# Substitutions in a minibinder against an IclR helix-turn-helix protein

The target is an IclR helix-turn-helix domain-containing protein from Halobacteria.

Target sequence: MTDINERMVDEWVESTTARERIKEILEETTTYSKVSAIADRARVSEPTTRKYLNELVEEGIGTTEQDGRTTLYKRNQGRLVDRRIEELRTTCSHQELVEAVQEMKESIAEFRETYGVESPEDLVIELEPGDEGWSDIGQWQSTRRNLAIAKAAIQVDEAHRLAEAEV

Starting minibinder sequence: MKSRKLKVMLKYLKEAIESSKSAEELYEYVEQIMKFYPDEQLEEAVKYLRKRKVSLEEAKEIISKIVRELEQ

All structures and binding outcomes here are computed predictions, not experimental measurements.

## Variant 1

With the binder substitutions Phe36 to Tyr, Gln41 to Leu and Tyr48 to Ser, predicted binding falls below that of the starting design, which remains the parent sequence. In helix 3, Tyr48 lies against target Leu127, Pro129 and Trp134, whereas the small serine only grazes the target. That loss may outweigh the new packing of Leu41 against target Ile137 and Gln141. In helix 2, Tyr36 trades a backbone hydrogen bond to target Asn5 for a bond to target Arg43.

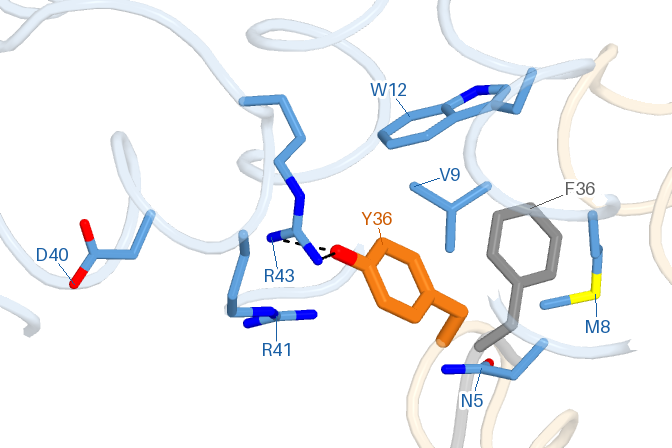
Phe36 to Tyr, with the old side chain gray, the new one orange, and target residues including Asn5, Trp12 and Arg43 blue. Here and below, any dashes link polar atoms that lie close in one sampled model; some don't hold up in repeat predictions, and the text doesn't count them.

## Variant 2

Tyr12 to Phe, Tyr48 to Trp and Lys65 to Glu give a worse prediction than the parent sequence. Phe12, in helix 1, still sits against target Ile4, Arg7 and Met8, but has no hydroxyl to bond with target Glu11. Trp48 and Glu65 preserve their predecessors' contacts, so the missing hydroxyl is a plausible cause.

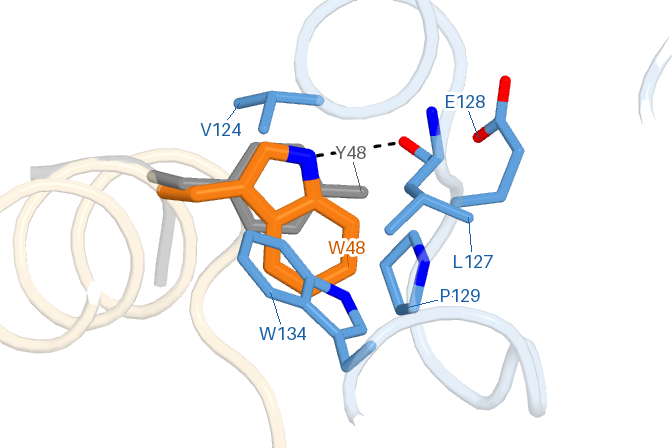
Tyr48 to Trp, beside target Leu127, Glu128, Pro129 and Trp134.

## Variant 3

For the binder carrying Arg4 to Val, Tyr12 to Arg and Tyr29 to Ser, modelled association is strongly disfavored relative to the parent sequence. No reliable complex emerges, so we can reason only from the old contacts. Both tyrosines cover target Ile4, and Arg4 lies along target Trp12 and Thr16. The substitutions probably strip away much of this packing.

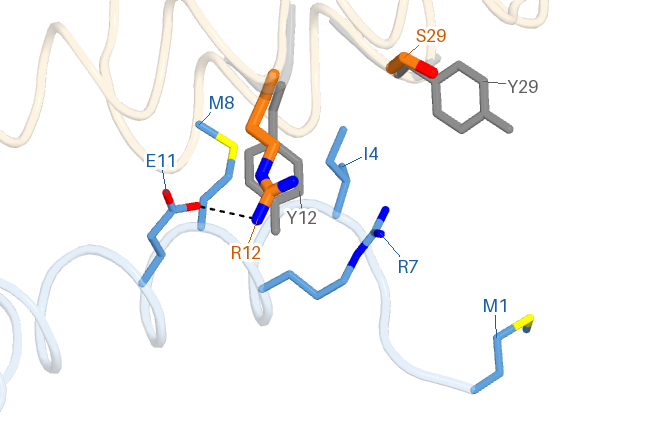
Tyr12 to Arg and Tyr29 to Ser, with target Ile4, Arg7, Met8 and Glu11.

## Variant 4

The binder bearing Tyr29 to Lys and Arg52 to Tyr is predicted to engage the target about as tightly as the parent sequence, which is retained. Lys29 loses target Met1 but still reaches target Ile4, and Tyr52 rests on target Pro129 as the arginine does. Either a ring or a long aliphatic stem seems adequate for these contacts.

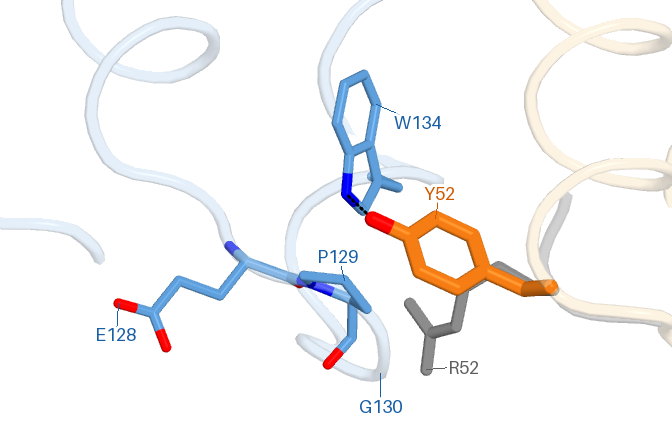
Arg52 to Tyr near target Pro129, with the old binder laid onto the new pose.

## Variant 5

After Arg4 to Leu, Lys35 to Met and Val54 to Asn, computed binding is reduced. Leu4 keeps the main-chain hydrogen bond to target Glu24, but gives up arginine's contact with target Trp12 and its bond to the backbone of target Ser15. Asn54, in a loop, lets go of target Pro129. Either site could be responsible, while position 35 stays peripheral.

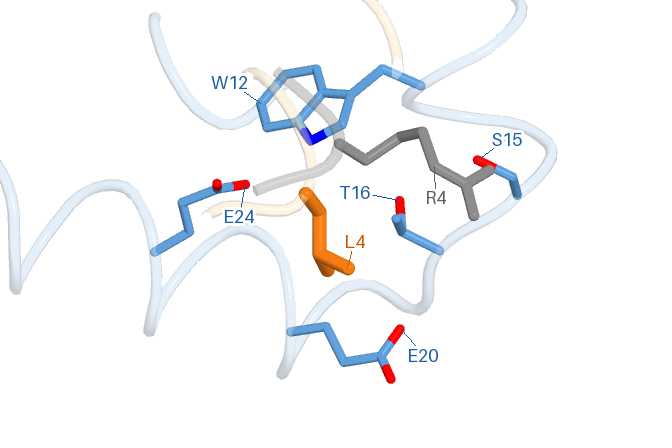
Arg4 to Leu, among target Trp12, Ser15, Thr16, Glu20 and Glu24.

## Variant 6

Set against the parent sequence, Lys11 to Met, Ile33 to Phe and Lys35 to Arg are predicted to be far worse, and the binder cannot be placed with confidence. Methionine cannot reproduce the salt bridge from Lys11 to target Glu11, and phenylalanine may be too bulky where Ile33 meets target Met8.

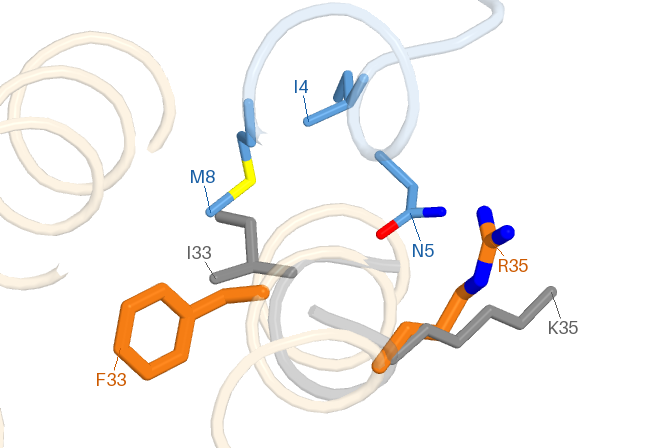
Ile33 to Phe and Lys35 to Arg near target Ile4, Asn5 and Met8, with the variant laid onto the earlier design's pose.

## Variant 7

With Ser3 to Asp and Glu69 to Asp, predicted association is disfavored relative to the parent sequence. The binding geometry becomes uncertain. Ser3 lies against target Glu24, so an aspartate there may be repelled. In helix 4, the shorter Asp69 might also fall short of target Gly138.

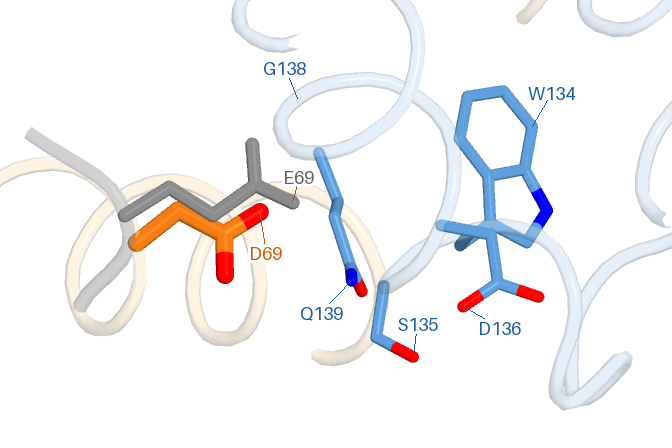
Glu69 to Asp, near target Ser135, Asp136 and Gly138.

## Variant 8

A binder with Tyr29 to Ala, Phe36 to Val and Glu69 to Lys is expected to hold the target far less tightly than the parent sequence does, and has no dependable modelled position. Between them, Tyr29 and Phe36 cover target Met1, Ile4, Met8, Val9 and Trp12. Shrinking both probably leaves this hydrophobic stretch poorly covered.

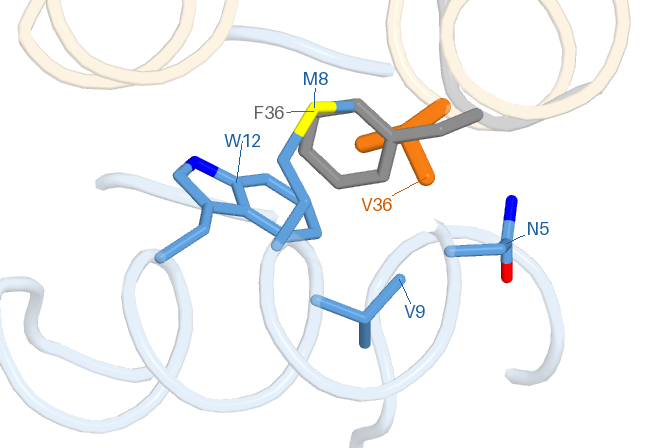
Phe36 to Val, with target Asn5, Met8, Val9 and Trp12.

## Variant 9

Following Val8 to Glu and Gln41 to Tyr, predicted binding drops sharply, leaving no trustworthy arrangement of the chains. Binder Val8 nestles against target Met8 and Trp12, where a carboxylate would be costly to bury. That seems the likelier problem, since Gln41 only brushes target Gly138, although the tyrosine's bulk could contribute.

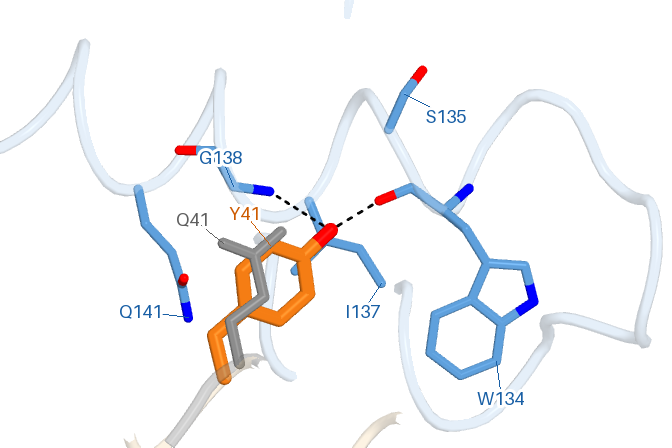
Gln41 to Tyr, near target Ile137, Gly138 and Gln141.

## Variant 10

Tyr37 to Thr and Tyr48 to Phe are computed to be roughly equivalent to the parent sequence, and are not carried forward. Loop position 37 stays at the fringe of target Glu28. Phe48 keeps target Trp134 but loses target Pro129 and Leu127, including the hydrogen bond to the latter's backbone, which therefore looks dispensable.

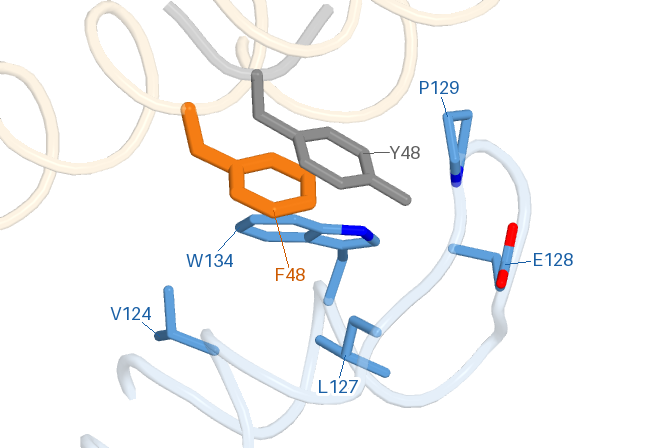
Tyr48 to Phe, beside target Leu127, Pro129 and Trp134.

## Variant 11

For the combination of Lys5 to Phe, Tyr12 to Asn and Glu69 to Met, modelled association is much less favorable than for the parent sequence. The complex is too uncertain to read. Phenylalanine cannot make the salt bridge from Lys5 to target Glu28, and asparagine is probably too small and polar to replace Tyr12 against target Ile4 and Met8.

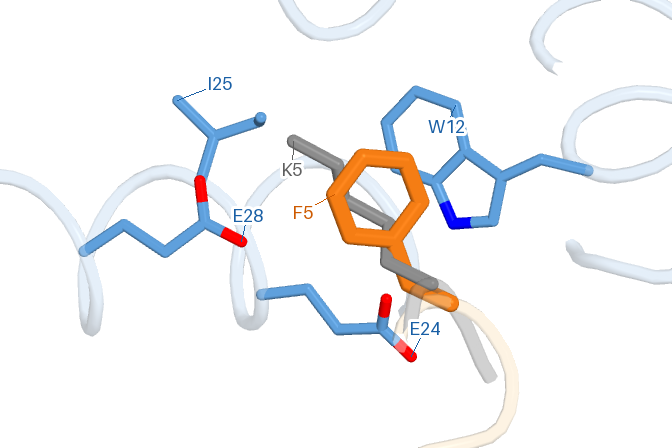
Lys5 to Phe near target Trp12, Glu24 and Glu28, with the variant laid onto the earlier design's pose.

## Variant 12

The binder bearing Lys5 to Arg, Tyr12 to Leu and Tyr29 to Asp is predicted to engage far more weakly than the parent sequence, with no well-defined docking. Position 5 keeps its positive charge, so suspicion falls on the tyrosine sites. Leu12 cannot hydrogen-bond to target Glu11 through its side chain, and Asp29 would put a short, charged group beside target Ile4.

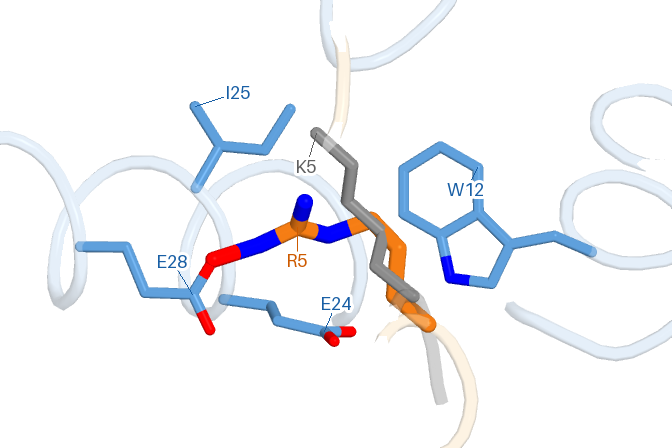
Lys5 to Arg, with target Trp12, Glu24, Ile25 and Glu28.

## Variant 13

After Pro38 to Asn, Lys65 to Ile and Glu69 to Gln, predicted binding improves, and this variant becomes the parent sequence. Ile65 keeps target Ser135 and adds nonpolar contact with target Trp134. Gln69 hydrogen-bonds to the backbone of target Ser135, its amide offering a donor that glutamate lacks. Asn38 makes no persistent contact, so helix 4 is the likelier source of the gain, though removing proline could also relax the loop.

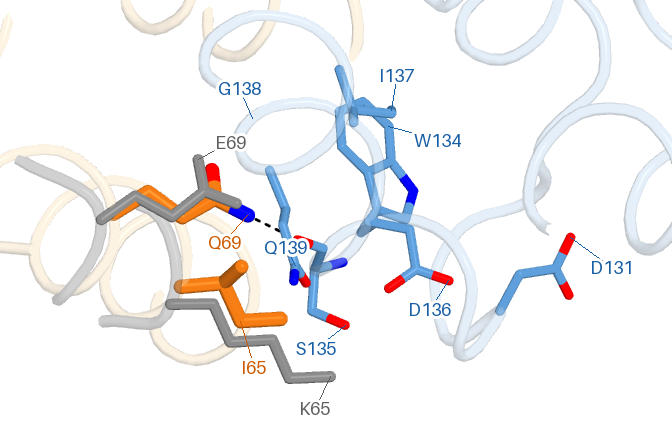
Glu69 to Gln and Lys65 to Ile, beside target Trp134, Ser135 and Gly138.

## Variant 14

Compared with the new parent sequence, Phe36 to Tyr and Tyr48 to Gln give a worse prediction. Tyr36 loses contact with target Trp12. Gln48 leaves target Leu127, Pro129 and Trp134 for target Ile125, and binder Arg52 loses a salt bridge to target Glu128. Both variants containing Tyr36 fare worse, but both also alter position 48.

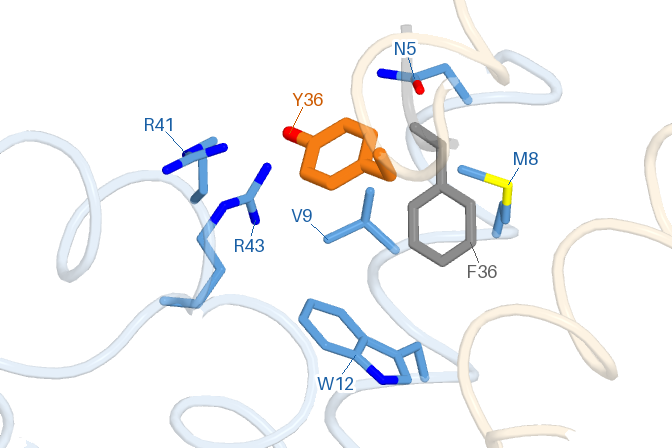
Phe36 to Tyr, with target Met8, Val9 and Trp12.

## Variant 15

For the binder carrying Lys5 to Leu, Tyr37 to Ile and Tyr48 to Gln, computed association is favored over the parent sequence, and all three are carried forward. Leu5 gives up the salt bridge to target Glu28 but keeps its packing on target Trp12 and its backbone bond to target Glu24. Ile37 now settles against target Glu28, so nonpolar packing seems able to stand in for the charge pair. Gln48 again meets target Ile125, which suggests that Tyr36 is the liability in variant 14.

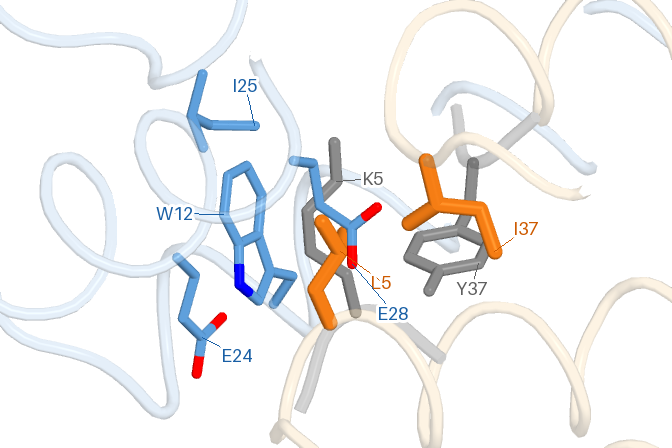
Lys5 to Leu and Tyr37 to Ile, with target Trp12, Glu24, Ile25 and Glu28.

## Variant 16

With Val8 to Ala, Arg52 to Lys and Gln69 to Arg, the binder is expected to engage far less tightly than the parent sequence. Ala8 scarcely reaches target Met8 and Trp12, and Arg69 loses glutamine's hydrogen bonds to the backbone of target Trp134 and Ser135. Lys52 retains the bonds to the backbone of target Ile125 and Leu127 and adds a salt bridge to target Glu128, apparently too little to compensate.

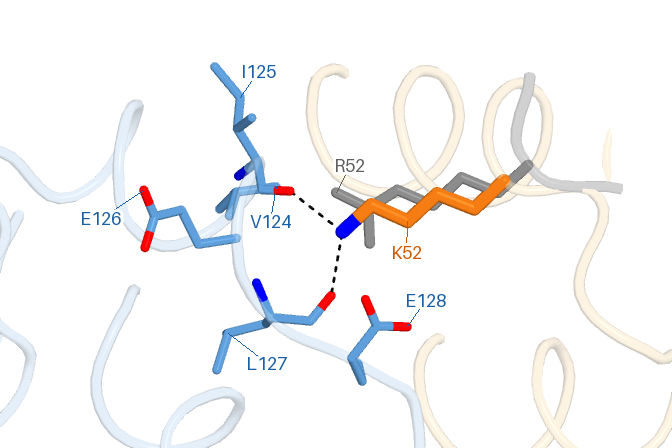
Arg52 to Lys, beside target Ile125, Leu127 and Glu128.

## Variant 17

After Arg4 to Tyr, Leu5 to Phe and Tyr12 to Trp, modelled binding is greatly reduced, and no convincing complex appears. These large rings may crowd the face of helix 1 that meets target Met8 and Trp12. They probably also disrupt the hydrogen bonds from Arg4 to target Ser15 and from Tyr12 to target Glu11.

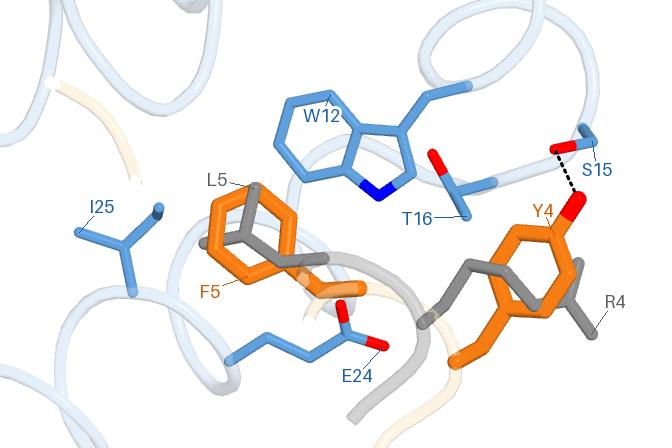
Arg4 to Tyr and Leu5 to Phe, among target Trp12, Ser15, Thr16 and Glu24.

## Variant 18

Lys11 to Arg, Glu15 to Asp and Gln32 to Thr are predicted to do worse than the parent sequence. Arg11 keeps the salt bridge to target Glu11, with less packing, and Thr32 gains a hydrogen bond to target Asn5. Asp15, however, loses both the contact with target Ile4 and the salt bridge to target Arg7. Glutamate's extra methylene seems to supply the necessary reach.

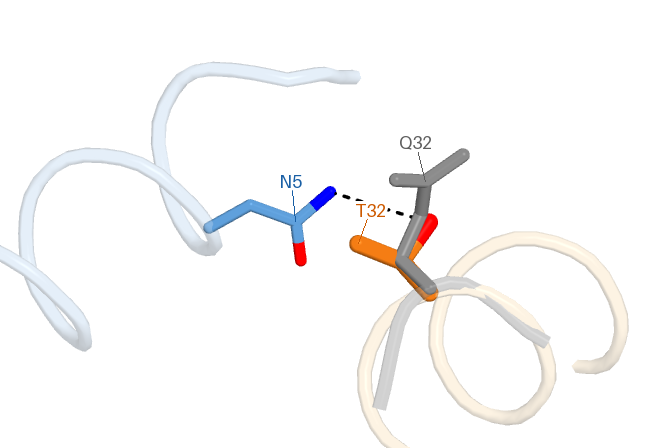
Gln32 to Thr, next to target Asn5.

## Variant 19

For the binder carrying Met9 to Phe and Gln41 to Met, predicted association is favored over the parent sequence, and both are kept. Phe9 stays on target Met8 and extends to target Trp12. Where Gln41 rests only on target Ile137, the flexible, nonpolar Met41 also reaches target Pro120, Glu121, Val124 and Gln141. Either substitution could supply the gain, which comes even as binder Val8 and Phe36 lose touch with target Met8.

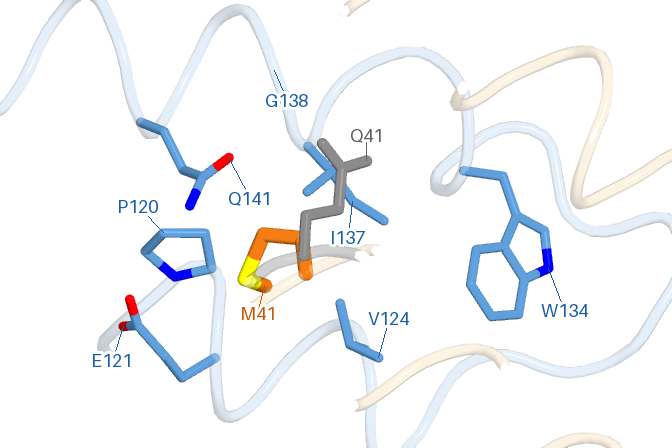
Gln41 to Met, among target Pro120, Glu121, Val124, Ile137 and Gln141.

## The final design

Variant 19 is the best overall, with a confidently modelled interface and far better predicted binding than the starting design. It combines the substitutions of variants 13, 15 and 19.

Final sequence: MKSRLLKVFLKYLKEAIESSKSAEELYEYVEQIMKFINDEMLEEAVKQLRKRKVSLEEAKEIISIIVRQLEQ

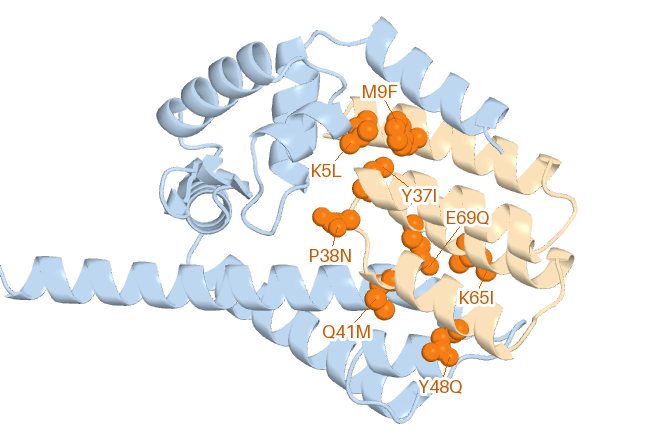
The whole final complex, with the target pale blue, the binder pale orange, and side chains that differ from the start as orange spheres.

## What this target wants from a binder

Every variant changes several residues, so preferences at single positions are inferences. Around target Ile4, Met8, Val9 and Trp12, the predictions favor well-fitted hydrophobic side chains: binder Leu5, Val8, Phe9, Ile33 and Phe36. Binder Tyr12 both packs here and hydrogen-bonds to target Glu11, and every variant replacing it fares worse. At the rim, the predictions favor long charged side chains, with binder Arg4 reaching target Ser15, Lys11 reaching target Glu11, and Glu15 reaching target Arg7.

On the target's second patch, from Pro120 to Gln141, they favor methionine at binder position 41, isoleucines at 62 and 65 against target Trp134, and donors for the target's backbone, supplied by Arg52 and Gln69. Binder position 48 appears to accept Tyr, Phe or Gln, and position 29 Tyr or Lys.

The predictions argue against alanine or glutamate at binder position 8, short side chains at 15 and 29, tyrosine or valine at 36, an acid at position 3 beside target Glu24, and several added bulky rings at 4, 5 and 12. They give little reason to pursue an extra salt bridge or hydrogen bond at the expense of close packing.